# Mutating a minibinder against quinone oxidoreductase 2

A phenylalanine on a helix near the target's N terminus marks this site, amid leucines and alanines and next to a β-strand. The target is quinone oxidoreductase 2 from Actinomycetota, possibly a single domain of it, and the binder is a 75-residue minibinder.

Target sequence: MRHGDYDAPDTLRTAFENADRLLLISSPELDPARRIRQHRSAIEAARDAGVDAVVYTSFLDADIRAEGVTEAHHATERALRASGLPHTLVRHPFYSEAFLNPGLHAAVLSGALDDATGGRGINTASRSDLAEAAARVLTEDAHLGRAYDFTGTLWTYPQLAQVLTRRCGRTVVHRVRDRPAPGAQGWLEEQVRRGALERQTNDLPRILGRLPTTLDEAVTKILARPAPGSDAAE

Starting binder sequence: MTREEAKELMKDLYREAFKGIVVIHETEEEIKLYLELLMPNVPPGKEKLVEKMLELGKKYGIDLEEVLNEVNGFD

This is the structural model for those sequences.
Amino acid sequence: MRHGDYDAPDTLRTAFENADRLLLISSPELDPARRIRQHRSAIEAARDAGVDAVVYTSFLDADIRAEGVTEAHHATERALRASGLPHTLVRHPFYSEAFLNPGLHAAVLSGALDDATGGRGINTASRSDLAEAAARVLTEDAHLGRAYDFTGTLWTYPQLAQVLTRRCGRTVVHRVRDRPAPGAQGWLEEQVRRGALERQTNDLPRILGRLPTTLDEAVTKILARPAPGSDAAE
Amino acid sequence: MTREEAKELMKDLYREAFKGIVVIHETEEEIKLYLELLMPNVPPGKEKLVEKMLELGKKYGIDLEEVLNEVNGFD
């Protein structure tokens, strides 16, 4: 197994030598132009190496939207089609971990969950579920030429408050806020408030052969770990 | 055989079972996630290699993560 630097094409060419199947996990780069350049370099290296199949981790609506979070993914999907490489697209939603993370301990400790999303629907998937699905797509032959739109189980902040209450054994009150948090958290809250995370498909459960991780399961796992800053914190 | 010999055989079985598969990302943490999930999703025709590898791990008390990290050069 090899790693490559998206910004150093020679490392990609070396990494792809003798590769039959390649999983291209999208770059974490935030600048769309640089992200597109990174992905194009990987596609060129894969083509030059004669890779038999590529799986690319795209994003929901990347086929129909070329702006914002989908801009680089849209361009990358087009570059894969133009390359002639046999490929499969796995389009991800936002990760559940963007909302469902150890920071939830704060809501349990305070007894309140602040909601700037307007109570709108939130469809996310866990990183683990998405990685498992990508592994199945990567190792099975039936997926070439397909594009999958992965979504998890739809949830809401009122439901999250209910789950927190059940799991911690005391009331966690759902509190409505009109003003989003600053920064990336506030941006995500605004996307939810606009209804942008409500899409639901069946592709993820079909590939997994099971239901995706539920809200209750995710919260249970988080609360089973010590709060951040405890002696067992890693 | 010894525990160390069993671990080396597990590495060889892993390399053969996932031959020709490449996962690329900039962080080791993300790559490790996908590699760990490849194990239950064995490539067609490699099932016996993976079964033997898992059997050795159980018999000699060798953690599968240890094998994956050593083969892939992770800390």
């Amino acid at each position: 197994m090899r790693h490559g630097d998206y910004d150093a094409p020679d490392t990609l060419r070396t990494a792809f030598e003798n590769a039959d199947r390649l999983l291209l996990i999208s770059s974490p780069e935030l600048d769309p132009a640089r992200r597109i350049r990174q992905h194009r370099s990987a596609i060129e290296a894969a083509r030059d190496a004669g890779v038999d199949a590529v799986v690319y981790t795209s994003f929901l609506d990347a086929d129909i939207r070329a702006e914002g979070v989908t801009e680089a993914h849209h361009a990358t999907e087009r570059a894969l089609r133009a390359s002639g490489l046999p490929h499969t697209l796995v389009r991800h939603p936002f990760y559940s971990e963007a909302f469902l993370n150890p920071g939830l301990h704060a809501a349990v400790l305070s007894g309140a969950l602040d909601d700037a999303t307007g109570g709108r629907g939130i469809n996310t998937a866990s990183r683990s579920d998405l990685a498992e699905a990508a592994a199945r797509v990567l190792t099975e032959d039936a997926h070439l030429g397909r594009a999958y739109d992965f979504t998890g189980t739809l949830w809401t902040y009122p439901q999250l408050a209910q789950v927190l209450t059940r799991r911690c054994g005391r009331t966690v009150v759902h509190r409505v806020r009109d003003r989003p948090a600053p920064g990336a958290q506030g941006w995500l809250e605004e996307q939810v408030r606009r209804g942008a995370l409500e899409r639901q498909t069946n592709d993820l459960p079909r590939i997994l052969g099971r239901l995706p991780t539920t809200l209750d399961e995710a919260v249970t796992k988080i609360l089973a770990r010590p709060a951040p800053g405890s002696d067992a914190a890693e | 055989m010894t525990r160390e010999e069993a671990k080396e055989l597990m590495k060889d079985l892993y390399r053969e079972a996932f031959k020709g598969i490449v996962v690329i990302h900039e962080t080791e943490e993300e790559i490790k996630l996908y590699l760990e999930l490849l194990m239950p999703n064995v490539p067609p025709g490699k099932e016996k290699l993976v079964e033997k590898m898992l059997e050795l791990g159980k018999k000699y008390g060798i953690d599968l993560e240890e094998v994956l990290n050593e083969v892939n050069g992770f800390d």

At the start, the binder's strand pairs with the target's through backbone hydrogen bonds spanning target D20 to I25, and its second helix lies across target A131, A134 and A135. All structures and outcomes here reflect a computational prediction of the interface, and none comes from an experiment. Each design is made from the running best and compared with it.

## I24->F

The I24->F variant's predicted affinity for the target increases. On the binder's strand, isoleucine 24 touches target G4, L12, F16, L22 and L24. Phenylalanine gives up L22 and L24 but adds target H3, Y6 and A15, while keeping the backbone hydrogen bonds to target L23 and I25. The larger ring probably suits this hydrophobic, partly aromatic pocket, although binder V22, V23 and E26 lose some packing. This design becomes the running best.

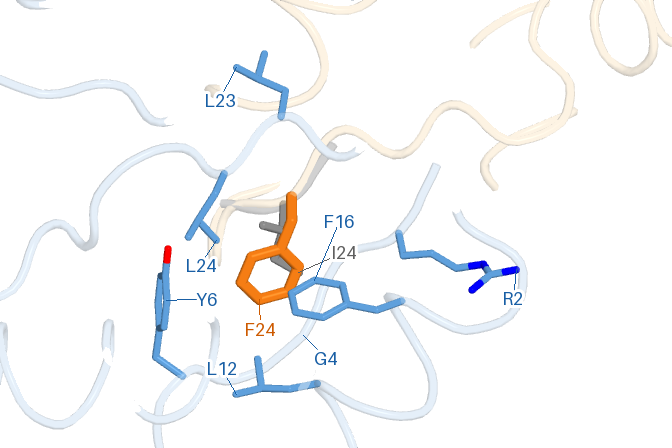
I24->F among target Y6, L12 and F16, with the old side chain in gray, the new one in orange and target residues in blue. The close-ups each come from a single predicted structure, whose polar contacts are dashed; the discussion ignores those that don't recur across predictions.

## P44->S

P44->S: no real change in predicted binding. Proline and serine at this binder loop position both just graze target T139, so the interface seems to depend little on the rigid proline ring. The mutation is not kept.

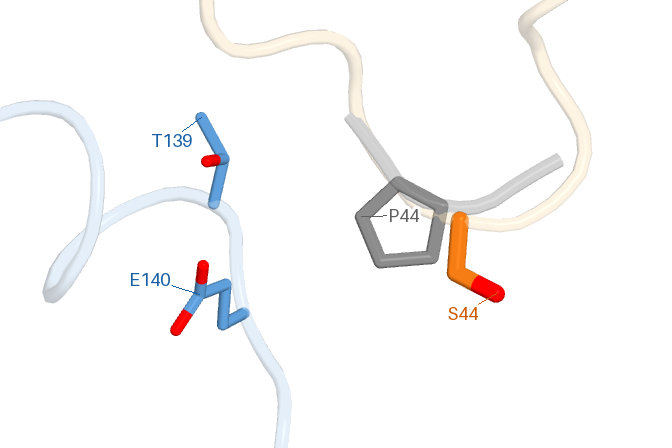
P44->S beside target T139 and E140.

## V22->E + V23->S

The binder bearing V22->E + V23->S is predicted to underperform the running best by a wide margin. On the binder's strand, V22 rests against target R2, A19 and L22, and V23 against target M1 and L23. The mutant cannot be placed reliably on the target, so its contacts are unknown. Valine favors strand geometry and can shield backbone hydrogen bonds from water, and polar replacements plausibly weaken both effects. Their separate costs are unclear, and both are dropped.

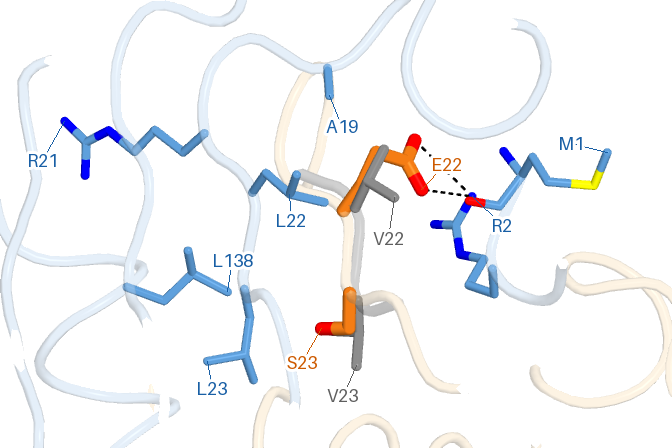
V22->E + V23->S with target M1, R2, A19, L22 and L23.

## V22->E + F24->I

In this binder, V22->E + F24->I sharply reduces predicted binding. The pair puts a charge where binder V22 meets target A19 and L22, and removes the ring that lies against target Y6 and F16. Again, no dependable bound structure emerges. Isoleucine 24 supports an interface in the starting design, and V22->E is common to both large losses, so glutamate is the likelier cause, though it is not tested alone. The running best stays.

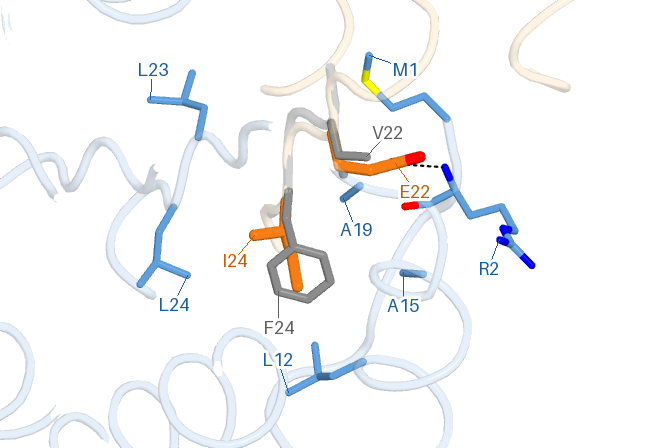
V22->E + F24->I near target R2, L12, A15, A19 and L24.

## I21->T + N41->Y

Applied to the running best, I21->T + N41->Y disfavors modelled binding. At binder strand position 21, threonine touches target L138 as isoleucine does. In the loop after the binder's second helix, tyrosine retains asparagine's contacts with target A135 and R136 and adds a hydrogen bond to target E132, while binder P43 loses its packing with target T139.

A more polar neighbor for target L138 or a loop shifted by the bulky ring could explain the loss. An added hydrogen bond evidently does not ensure a better design, and neither mutation is kept.

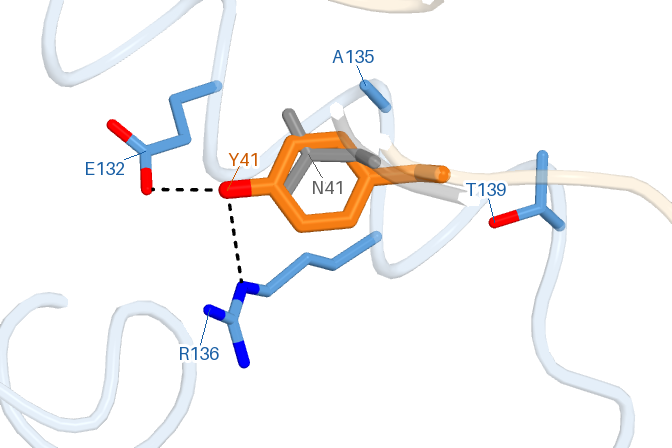
N41->Y with target E132, A135, R136 and T139.

## I21->W + I31->Q

The I21->W + I31->Q variant's computed affinity is roughly maintained. Binder position 21 trades target L138 for R21 and T139. On the second helix, position 31 trades packing against target H3 for a hydrogen bond to the backbone of target R2. Binder L38 and N41 gain contacts, while binder F24 and H25 lose some. These changes may cancel out, and the pair is set aside.

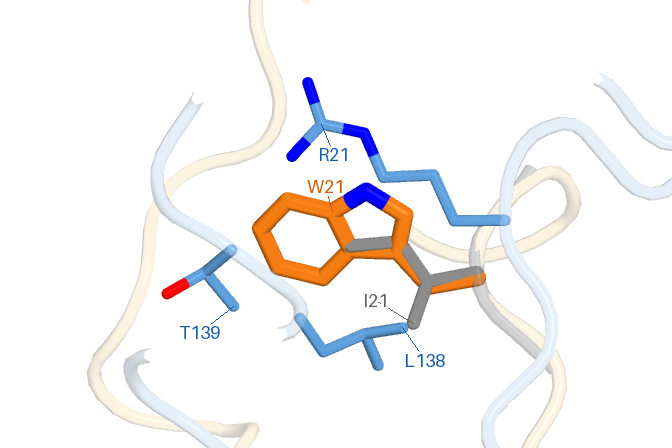
I21->W with target R21, L138 and T139.

## L37->A

L37->A: a much better binder, by prediction. On the binder's second helix, leucine touches target S128, A131 and E132, whereas alanine touches only A131. Lost contacts do not in themselves explain the gain. Leucine may be crowded against a partly polar surface, while a small, helix-favoring alanine could let the two helices settle together. The mutation joins I24->F in the running best.

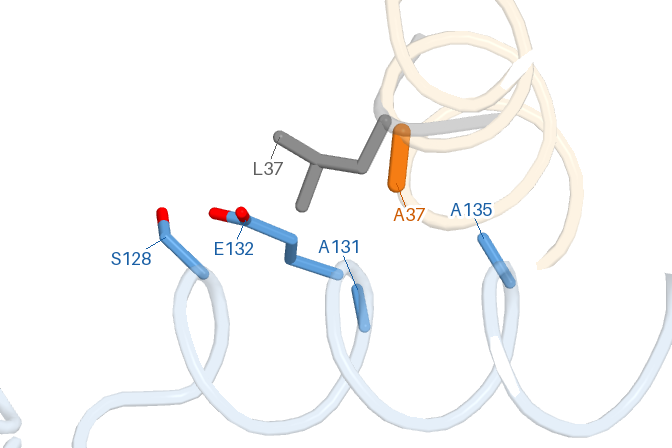
L37->A facing target S128, A131, E132 and A135.

## E26->S + T27->E

The binder bearing E26->S + T27->E outperforms the running best in predicted binding. Both positions lie in the loop after the binder's strand. E26 packs against target D5 and Y6 and hydrogen-bonds to the Y6 backbone, but its negative charge sits close to that of D5. Serine only brushes this region. Position 27 goes from no stable contact to a light touch on target P28.

Relief of charge repulsion is a reasonable explanation, although the two mutations are not separated. Both are carried forward.

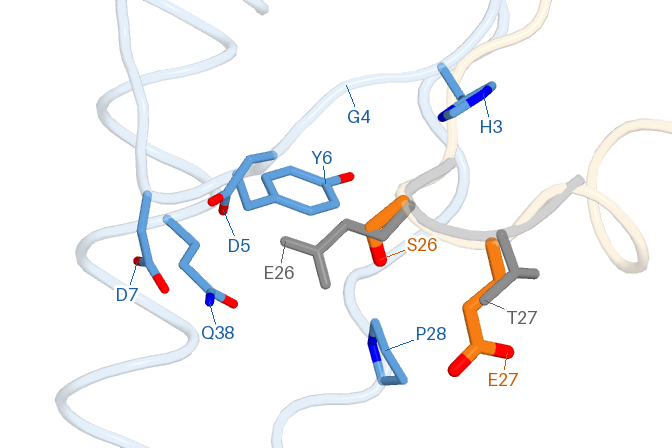
E26->S + T27->E near target D5, Y6, D7 and P28.

## H25->G + L64->I

In this binder, H25->G + L64->I boosts computed binding. Just past the binder's strand, H25 touches target I25 and P28 and hydrogen-bonds to the backbone of target S26. Glycine makes only glancing contacts, but binder S26 now rests on target P28, and binder F24 loses touch with target H3. Position 64, on the fourth helix, has no lasting target contact with either side chain.

Glycine may let the loop turn more comfortably, though an internal effect of isoleucine cannot be excluded. Both enter the running best.

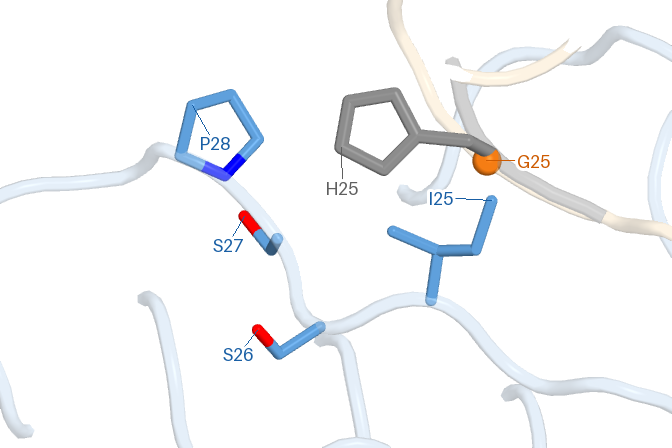
H25->G alongside target I25, S26, S27 and P28.

## D12->K

Applied to the running best, D12->K is predicted to be binding-neutral. Neither side chain at this position on the binder's first helix engages the target consistently, which probably explains why reversing the charge matters so little. Aspartate stays.

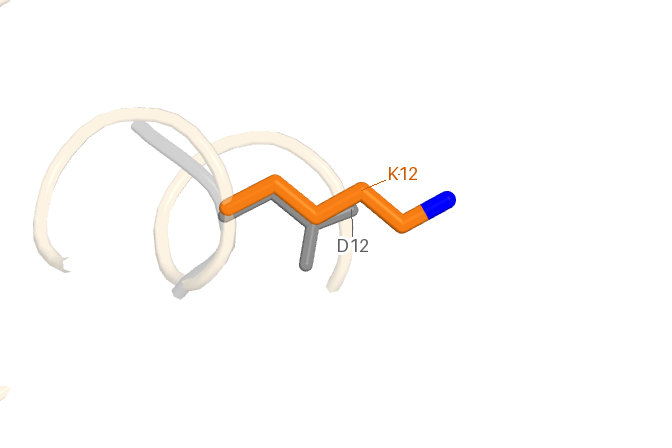
D12->K, with no target residue near enough to draw.

## L38->T

The L38->T variant's expected affinity for the target decreases. Leucine on the binder's second helix sits against target A135, while threonine only skims A135 and M1. Threonine is shorter, more polar and less suited to a helix, and any of these traits could contribute. Binder V23 gains contact with target I25, apparently without compensating, and leucine is retained.

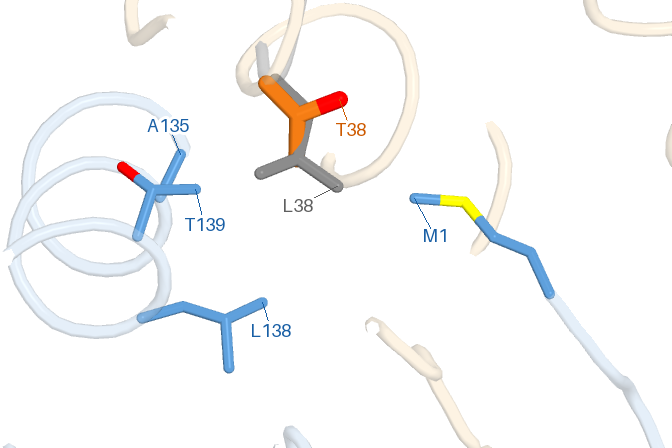
L38->T with target M1, A135, L138 and T139.

## M39->L

M39->L: essentially no change in modelled binding. Although it adjoins binder L38 on the second helix, position 39 makes no persistent target contact as methionine or leucine. A conservative hydrophobic swap seems tolerated here, but it is not carried forward.

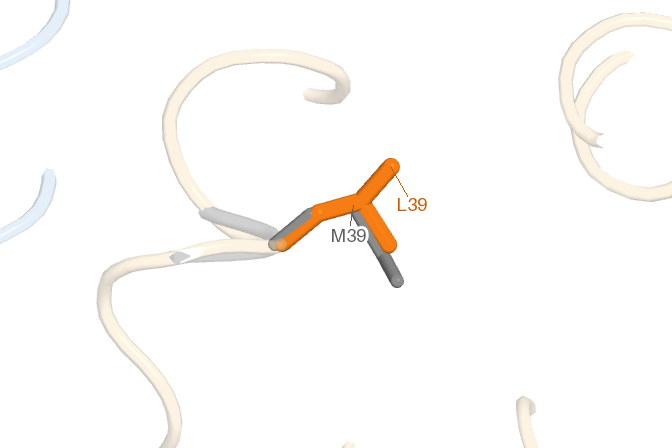
M39->L, with no target residue within drawing distance.

## E30->Q + N72->V

The binder bearing E30->Q + N72->V is predicted to underperform the running best. On the second helix, glutamine keeps glutamate's packing against target I25 and adds a hydrogen bond to target Y95. On the fourth helix, position 72 loses a faint contact with target M1, which binder V71 now touches. Elsewhere, binder N41 loses its hydrogen bond and packing with target R136, and binder P43 its packing with target T139.

That loosened loop may explain the result, as might removing a charge that pairs with target R127 in the starting design. Neither mutation can be singled out, and both are dropped.

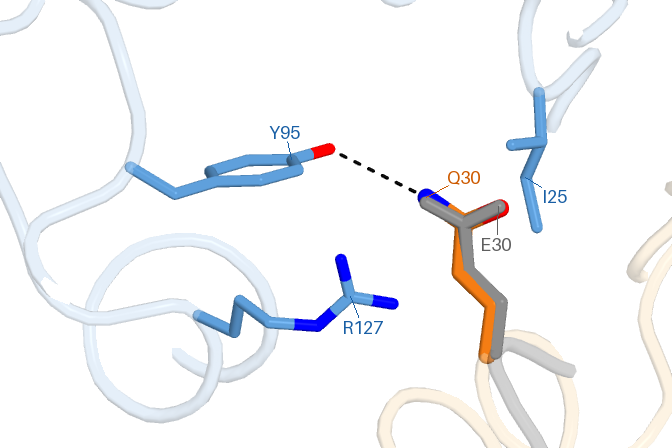
E30->Q with target I25, Y95 and R127.

## K52->R

In this binder, K52->R does not appreciably alter predicted binding. The swap preserves a positive charge on the binder's third helix, and neither residue holds a contact with the target. The running best is unchanged.

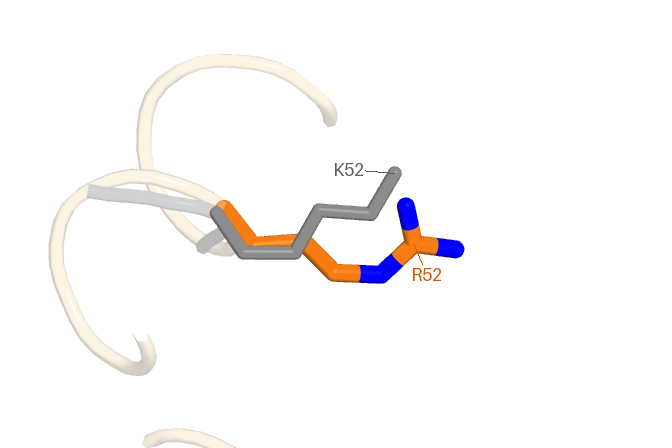
K52->R, with no target residue close enough to show.

## L35->F

Applied to the running best, L35->F disfavors computed binding. Both side chains reach target M1 from the binder's second helix. With phenylalanine, binder L38 and N72 also engage target M1, and binder V23 meets target I25. These added contacts do not explain the decline; the ring may simply fit less easily than leucine. The mutation is not kept.

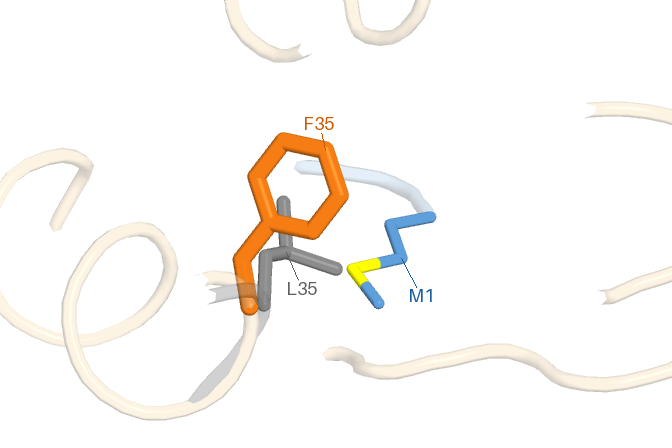
L35->F next to target M1.

## The resulting design

The best design overall carries I24->F + H25->G + E26->S + T27->E + L37->A + L64->I. It is predicted to bind far better than the starting design, and its interface is modelled with confidence.

Final binder sequence: MTREEAKELMKDLYREAFKGIVVFGSEEEEIKLYLEALMPNVPPGKEKLVEKMLELGKKYGIDIEEVLNEVNGFD

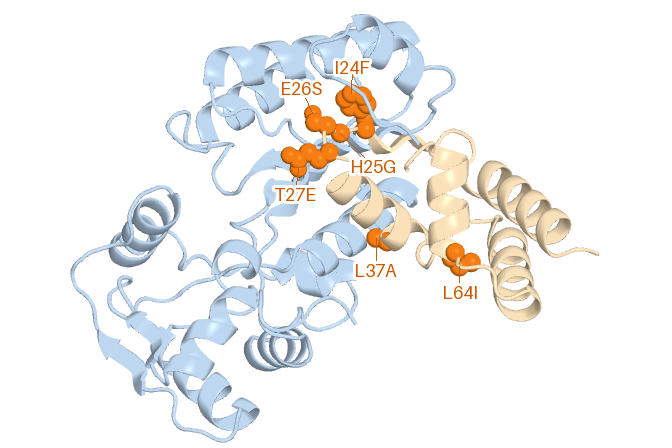
The whole final complex, with the target in pale blue, the binder in pale orange and side chains that differ from the start as orange spheres.

## What this target wants from a binder

The predictions favor a binder strand whose backbone pairs with target D20 to I25 and whose side chains are hydrophobic: I21 against target L138, valines at 22 and 23, and phenylalanine over isoleucine at 24, facing target Y6, L12 and F16. In the following loop they favor small, uncharged residues at 25 and 26, though each is tested only with a partner mutation.

On the binder's second helix, they favor alanine at 37 against target A131, and leucines at 35 and 38 against target M1 and A135. Binder L33 and Y34 also pack at the interface but are never varied. Binder E30 and N41 are best left in place on the evidence of paired mutations, with N41 hydrogen-bonding to target R136 and T139.

The predictions argue most strongly against polar or charged replacements in the middle of the binder's strand. They also disfavor phenylalanine at 35, leucine at 37, threonine at 38 and probably an acid beside target D5. Fit appears to matter more here than added contacts, and the single mutations away from the interface make little predicted difference.